# An antibody Fv against a Micrococcales ribonuclease H

The target is a Micrococcales protein annotated as ribonuclease H, possibly a single domain of it.

Target sequence: MTAAPGNPPAPHGLHHVELWVPVHERTLGPWGWLLGRLGYACTSTWADGSRWDLGDTYLVLESGPDVQPVPHDRVRPGVNHLAFWAGAPGDVDTLMRDAVGRGWQPLFADRYPHAGGPDHYAGYLEDGDGFEVELVAAPEVVTPRPAA

Starting Fv: VH: EVQLQESGPSLVKPSQTLSLTCSVTGDSVQNLDWSWIRKFPGNKLEYMGYINVGGNPSYHPSLKSRISITRDTSKNQYYLQLNSVTTEDTATYYCASYPGLVWGAGTTVTVSS VL: DIVLTQSPATLSVTPGDSVSLSCRASQSIFSFFHWYQQKSHESPRLLIKYSSDRDSGIPSRFSGSGSGTDFTLSINSVETEDFGMYFCQQIASPRSTFGGGTKLEIK

Here is the predicted structure of the unmutated complex.
Amino acid sequence: MTAAPGNPPAPHGLHHVELWVPVHERTLGPWGWLLGRLGYACTSTWADGSRWDLGDTYLVLESGPDVQPVPHDRVRPGVNHLAFWAGAPGDVDTLMRDAVGRGWQPLFADRYPHAGGPDHYAGYLEDGDGFEVELVAAPEVVTPRPAA
Amino acid sequence: EVQLQESGPSLVKPSQTLSLTCSVTGDSVQNLDWSWIRKFPGNKLEYMGYINVGGNPSYHPSLKSRISITRDTSKNQYYLQLNSVTTEDTATYYCASYPGLVWGAGTTVTVSS
Amino acid sequence: DIVLTQSPATLSVTPGDSVSLSCRASQSIFSFFHWYQQKSHESPRLLIKYSSDRDSGIPSRFSGSGSGTDFTLSINSVETEDFGMYFCQQIASPRSTFGGGTKLEIK
Repeated sequence: MTAAPGNPPAPHGLHHVELWVPVHERTLGPWGWLLGRLGYACTSTWADGSRWDLGDTYLVLESGPDVQPVPHDRVRPGVNHLAFWAGAPGDVDTLMRDAVGRGWQPLFADRYPHAGGPDHYAGYLEDGDGFEVELVAAPEVVTPRPAA
Repeated sequence: EVQLQESGPSLVKPSQTLSLTCSVTGDSVQNLDWSWIRKFPGNKLEYMGYINVGGNPSYHPSLKSRISITRDTSKNQYYLQLNSVTTEDTATYYCASYPGLVWGAGTTVTVSS
Repeated sequence: DIVLTQSPATLSVTPGDSVSLSCRASQSIFSFFHWYQQKSHESPRLLIKYSSDRDSGIPSRFSGSGSGTDFTLSINSVETEDFGMYFCQQIASPRSTFGGGTKLEIK
């Protein structure tokens, strides 16, 4: 996608995502740990929510009086999961291991790391409220071999 | 260093409720997932369930109708309740950090009339 | 549930022998897998985490390998304190399970 001549530059993608969660206090531990490992910074907190920034994009985790206090059902129409860039394939492996015991459980371990396809290196995690995340590896940089 | 210590009765009568406490030191009980595991006579280990960082429990399906795992963050403890015990519940009970990286010393519970 | 099958059930050896213990998973679990040692009247002791990562304080004669479905614990030159039970555990699902154990005993 390219900006047409004479128009304002195209947006950089998503401005933010707002994730409504049943109980913010319960979500903050697992998600705060994960988002911190992914390079997000918590830039604001309030009674029932928090804001997490990385570059020009941010994520809001929020509960409140309009949110039904029930687990997320990712098979209903809406959001199935969120996917994050998570570094090289080895970084994905490390995050997947470190997440166990911190409120996250592996999904699709029988097809890891190619549950999303043979050319897709990724891991999938579920939190205690049924939210799913995907940690996607970037391609590794190929370093040319030096001449003998 | 995380340390775990089980406490509770060593003898429980059939049909009663088994209640055990795990005292956690060296970390806050809200920082990790915490589990109960038991070892039967004959050296079989059974993963009973855990309570996650958010306070939500997860239980083995065979126990789901009679097990409860809870925690008290102010006392830095978490708990096992197992209702309607039978002699088949005789075992050594362990608390452990999920996924079992640090274990308590274990407490042997006999279910007998 | 993911079933872990340990073999052999019993392994009789002389101190100084090198041995390998096997654990097979009923489905691929990548490296979401631990090895434990348990001696009589003691709690389980974590030896190897995530298939190959030796826990702090574990002697270098213990090593783990494998990924997917087939996992091996190796002990180079068994010492007298190594006799006891060895268990494998999978942590690839919310319902963690254990293998049935391998007894390492003196010949």

The site centres on a target loop running from Val100 to Tyr112, flanked by helices carrying Arg26 and Arg97. Numbering is sequential along each chain; antibody residues are marked VH or VL, and all others are the target's. Structures and binding effects are computed predictions, not measurements. Each design is built on and compared with the template, the best sequence so far.

## The light chain around Arg97

The first design pairs VL F32W with VL P94N. VL Phe32 lies against Met96, Arg97, Val100, Pro106 and Ala109, and VL Pro94 against Gln105. Predicted binding is sharply reduced. The tryptophan reaches Tyr112 but gives up Arg97 and Val100, while the asparagine stays on Gln105. The larger ring may fit poorly, though the two mutations cannot be separated.

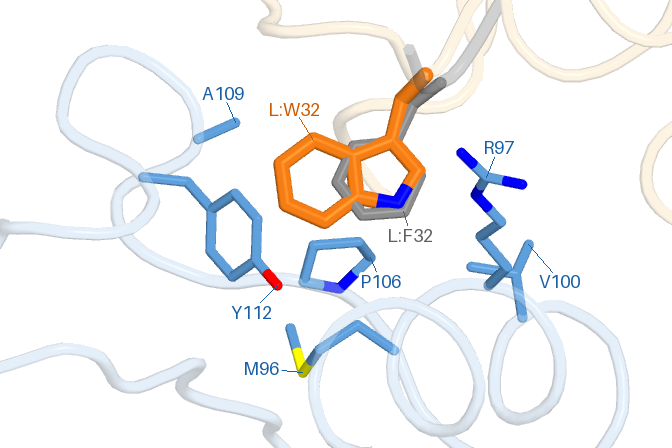
VL F32W near Met96, Arg97, Val100, Pro106, Ala109 and Tyr112, with the old side chain gray, the new one orange and target residues blue. Throughout, dashed lines are the polar contacts of just the one model drawn; some don't hold up in repeat predictions, and the text doesn't count them.

VL S31D replaces a serine that hydrogen-bonds to Arg97. This design comes out ahead in the prediction and becomes the template. The hydrogen bond is now a salt bridge, so the likely gain is charge complementarity from a side chain that is still short.

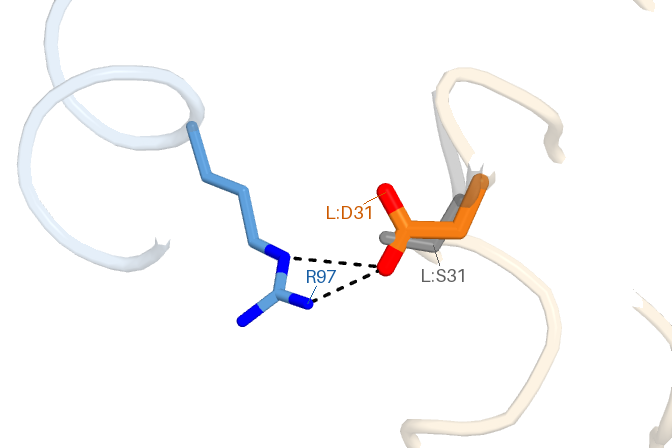
VL S31D beside Arg97.

## CDR-H2 and CDR-H1, from Arg26 to Gly103

VH G54K adds a long, positive side chain where glycine only grazes Arg26. The mutation is predicted to destabilize the complex strongly. The lysine does form salt bridges with Asp127 and Asp129, and its backbone hydrogen-bonds to Arg26, but VH Asn56 loses its packing on Arg26 and VL Phe32 on Val100. Perhaps the loop needs glycine's small size or backbone freedom more than it needs ion pairs.

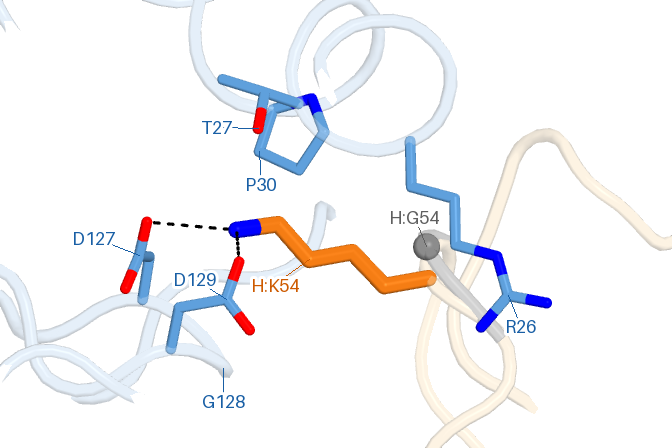
VH G54K near Arg26, Asp127 and Asp129.

VH D33S shortens a residue that rests on Gly101, shares a main-chain hydrogen bond with it, and also bonds to the Gly103 backbone. The design falls far behind in the prediction. Serine makes neither bond and scarcely reaches either glycine. The aspartate probably holds CDR-H1 in register with the exposed backbone of this loop.

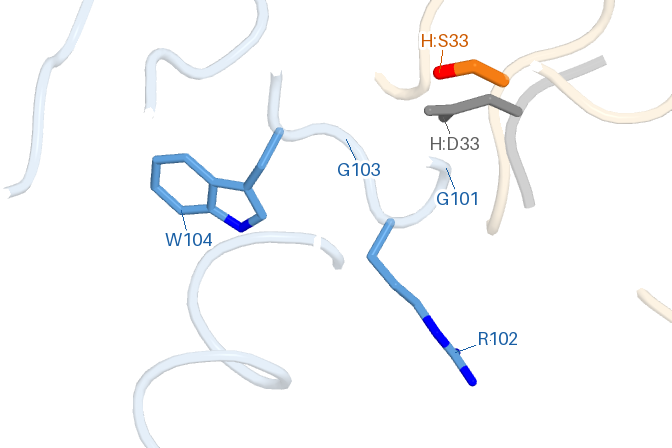
VH D33S beside the Gly101 to Trp104 segment.

Next door, VH L32H changes a leucine in light contact with Gly101 and Arg102. Predicted binding is reduced. Histidine settles on Gly101 and the VH Asn31 backbone gains a hydrogen bond to Arg102, while VL Phe32 leaves Val100. These exchanges do not clearly explain the loss.

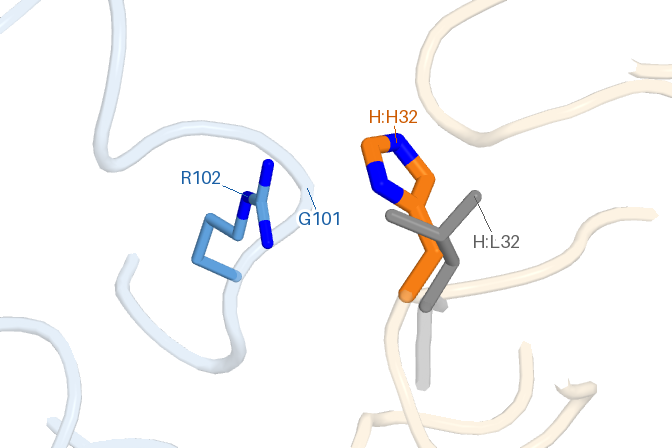
VH L32H beside Gly101 and Arg102.

## The light chain from Pro106 to Tyr112

VL F30M swaps the phenylalanine that sits against Tyr112 for methionine. The change is predicted to destabilize the complex. Methionine still meets Tyr112, so the difference may lie in the quality of the contact: a rigid aromatic ring offers a flat face and has less freedom to lose on binding.

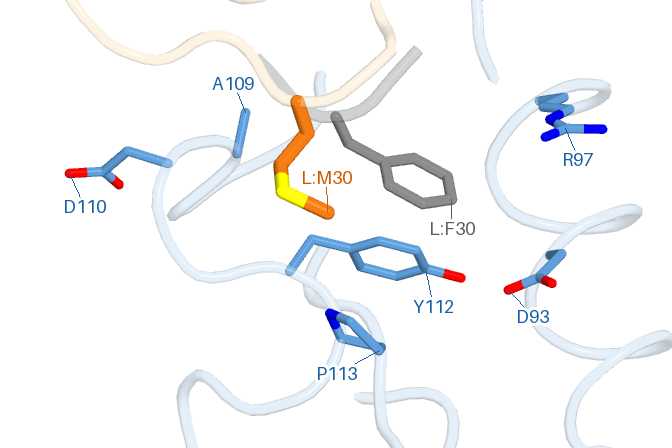
VL F30M with Tyr112 and nearby Asp93, Ala109 and Asp110.

VL A92W enlarges an alanine that just brushes Pro106 and Ala109. In the prediction, this design finishes well behind the template. Tryptophan spreads along Pro106, Leu107, Phe108 and Ala109, and VL Asp53 gains a salt bridge with Arg97, but VL Phe32 loses Ala109 and VH Asn56 loses its packing on Arg26. The indole probably wins its contacts by disturbing the fit of the rest.

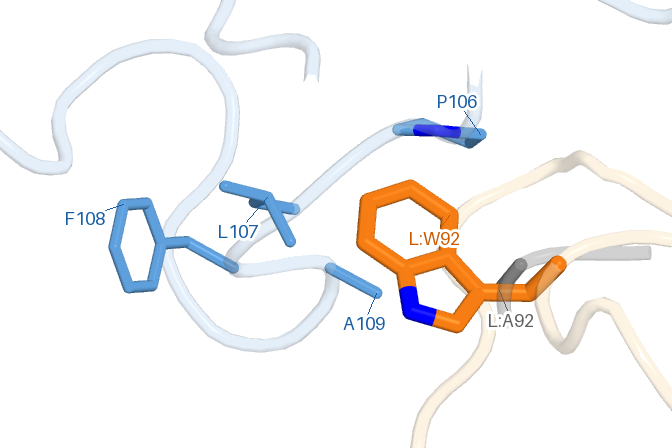
VL A92W along Pro106, Leu107, Phe108 and Ala109.

## CDR-H2 and CDR-H3, from Pro30 to Gln105

VH V53P alters a valine nestled against Pro30 and Arg102. Predicted binding is essentially unchanged, and the template keeps valine. Proline retains both contacts and adds Gly103, suggesting that either compact nonpolar side chain can fill this spot.

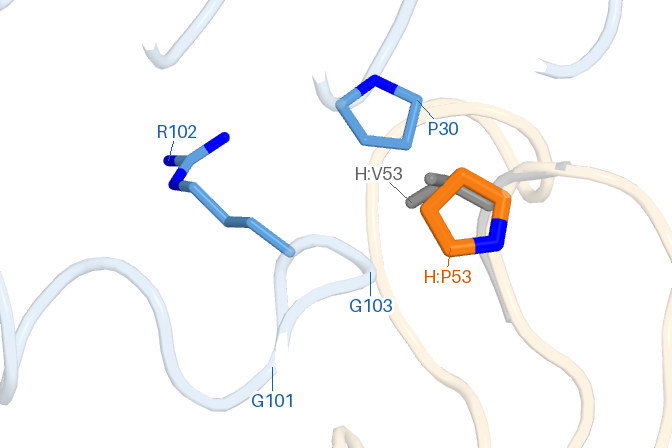
VH V53P near Pro30, Arg102 and Gly103.

VH Y98R replaces a tyrosine that covers Val100, Gly101 and Gln105 and hydrogen-bonds to the glutamine. The mutation is predicted to stabilize the complex and is carried forward. Arginine keeps a hydrogen bond to Gln105 without the ring's packing. The VL Ala92 backbone now bonds to Gln105 too, whereas VH Tyr50 no longer does. A flexible donor may allow a better polar network here, though the contacts alone leave the gain uncertain in origin.

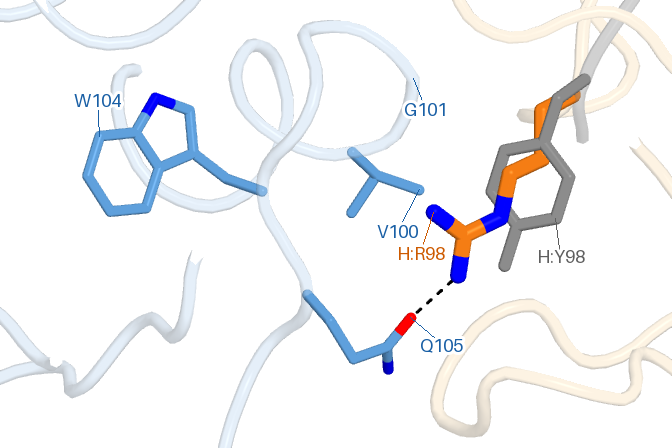
VH Y98R near Val100, Gly101, Trp104 and Gln105.

The next design combines VH N56K and VH P99R. In this template VH Asn56 only skims Arg26, and VH Pro99 leans on Val100. Predicted binding is greatly reduced. The lysine hardly reaches Gly128, the arginine remains on Val100, and neither finds a salt bridge. Unpaired charge or the loss of proline's rigidity could be responsible, but neither mutation is tested alone.

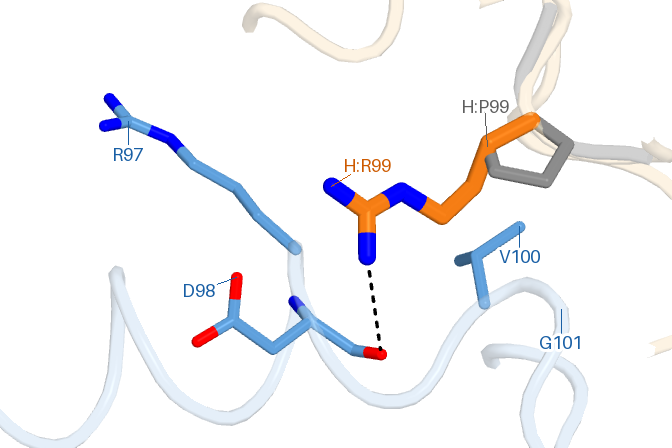
VH P99R near Arg97, Asp98, Val100 and Gly101.

VH G54R returns to the glycine at the edge of Arg26. The design comes out behind in the prediction. Like lysine before it, arginine pairs with Asp127 and Asp129. It also hydrogen-bonds to the Arg26 backbone, but brings its positive charge close to that residue's own. Both results suggest that a long cation costs more here than its salt bridges return.

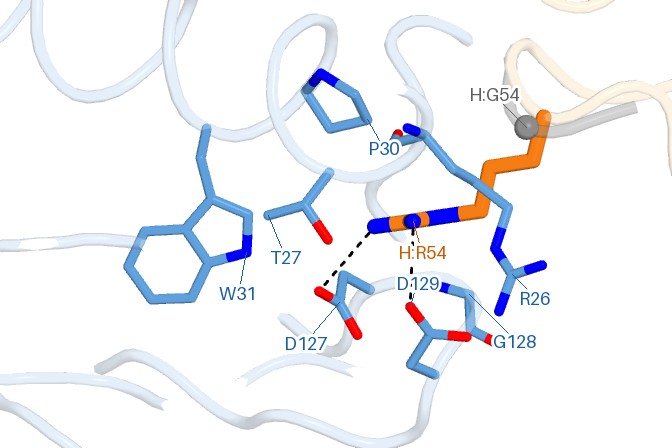
VH G54R among Arg26, Asp127, Gly128 and Asp129.

## CDR-H1 and the light chain along the central loop

VH L32Y is made together with VL P94R. The leucine rests against Arg102 and the proline against Gln105. Predicted binding is improved, and both mutations enter the template. Tyrosine spans Gly101 and Arg102, while arginine stays on Gln105 and adds a salt bridge with Glu126. Either could supply the gain. Since histidine also packs on Gly101 yet fares worse than leucine, that contact alone is an unlikely explanation.

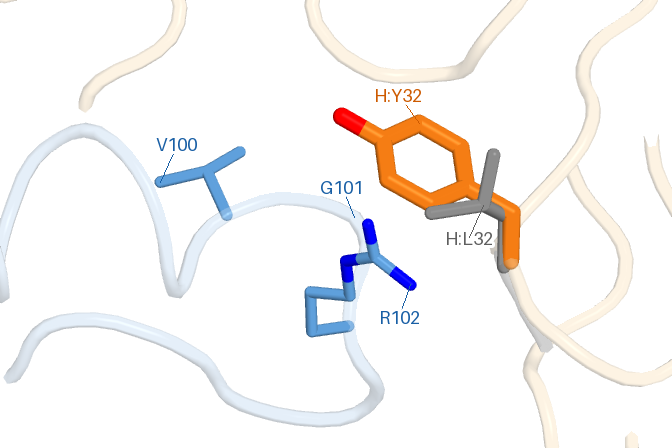
VH L32Y beside Val100, Gly101 and Arg102.

VH D33H puts a ring in place of the aspartate, which still lies on Gly101 and shares a main-chain hydrogen bond with it. The complex is predicted to be much less stable. Histidine bonds to the Gly103 backbone but abandons Gly101. VH Tyr32 and VH Val53 both lose Arg102, and VH Arg98 loses a hydrogen bond to the Trp104 backbone. As with serine, losing the hold on Gly101 seems to be the central problem.

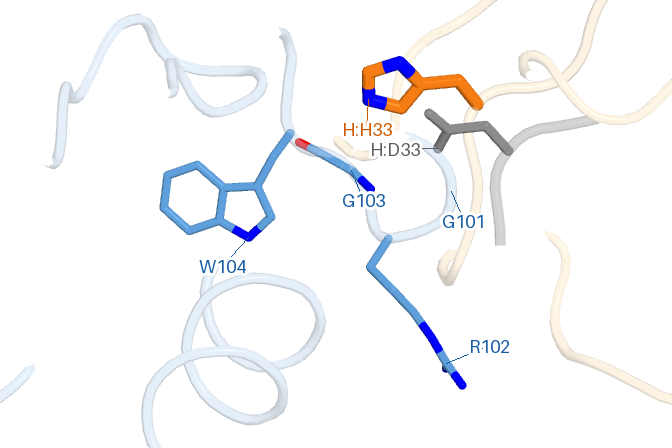
VH D33H beside the Gly101 to Trp104 segment.

VL I29V trims one carbon from an isoleucine in marginal contact with Ala109. Predicted binding stays about level, so isoleucine is retained. Valine makes no lasting contact with the target, which suggests this position contributes little directly.

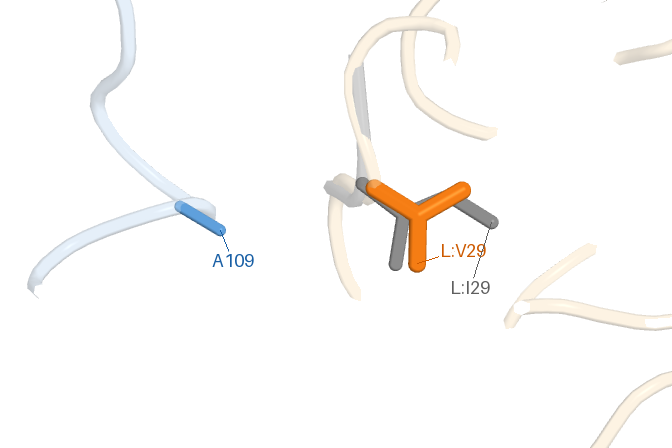
VL I29V near Ala109.

## The resulting interface

The best design carries VH L32Y, VH Y98R, VL S31D and VL P94R. It comes out far ahead of the starting Fv in the prediction, and its interface is modelled with confidence.

Final Fv: VH: EVQLQESGPSLVKPSQTLSLTCSVTGDSVQNYDWSWIRKFPGNKLEYMGYINVGGNPSYHPSLKSRISITRDTSKNQYYLQLNSVTTEDTATYYCASRPGLVWGAGTTVTVSS VL: DIVLTQSPATLSVTPGDSVSLSCRASQSIFDFFHWYQQKSHESPRLLIKYSSDRDSGIPSRFSGSGSGTDFTLSINSVETEDFGMYFCQQIASRRSTFGGGTKLEIK

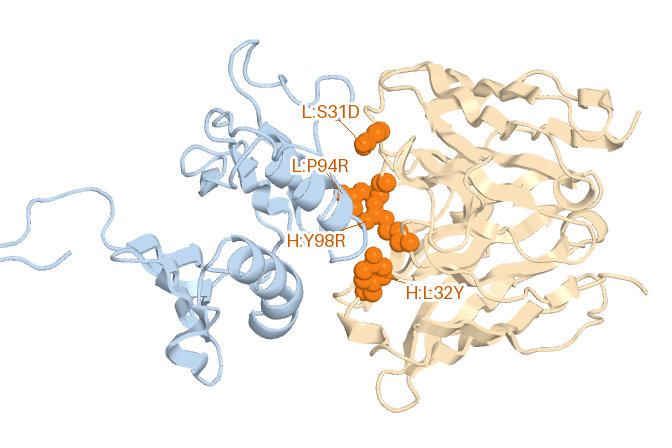
The final complex, with the target pale blue, the Fv pale orange and the mutated side chains as orange spheres.

The predictions favor a binder that follows the backbone of the Val100 to Gln105 segment. VH Asp33 anchors it at Gly101, and neither serine nor histidine substitutes well. Around it, VH Tyr32 covers Gly101 and Arg102, VH Pro99 sits on Val100, valine or proline at VH 53 meets Pro30, and VH Arg98 hydrogen-bonds to Trp104 and Gln105.

On the light chain, the predictions favor a short acid at VL 31 for Arg97 and an aromatic ring at VL 30 for Tyr112. VL Phe32 is best kept on the patch formed by Met96, Pro106 and Ala109, and VL Arg94 supplies a partner for Glu126. Support for VH Tyr32, VH Pro99, VL Phe32 and VL Arg94 comes only from paired mutations.

The changes to avoid are long cations at VH 54, tryptophan at VL 92, and the combination of VH Lys56 with VH Arg99. Against this target, extra contacts and even salt bridges can accompany weaker predicted binding, so they are worth adding only where the existing fit has room for them.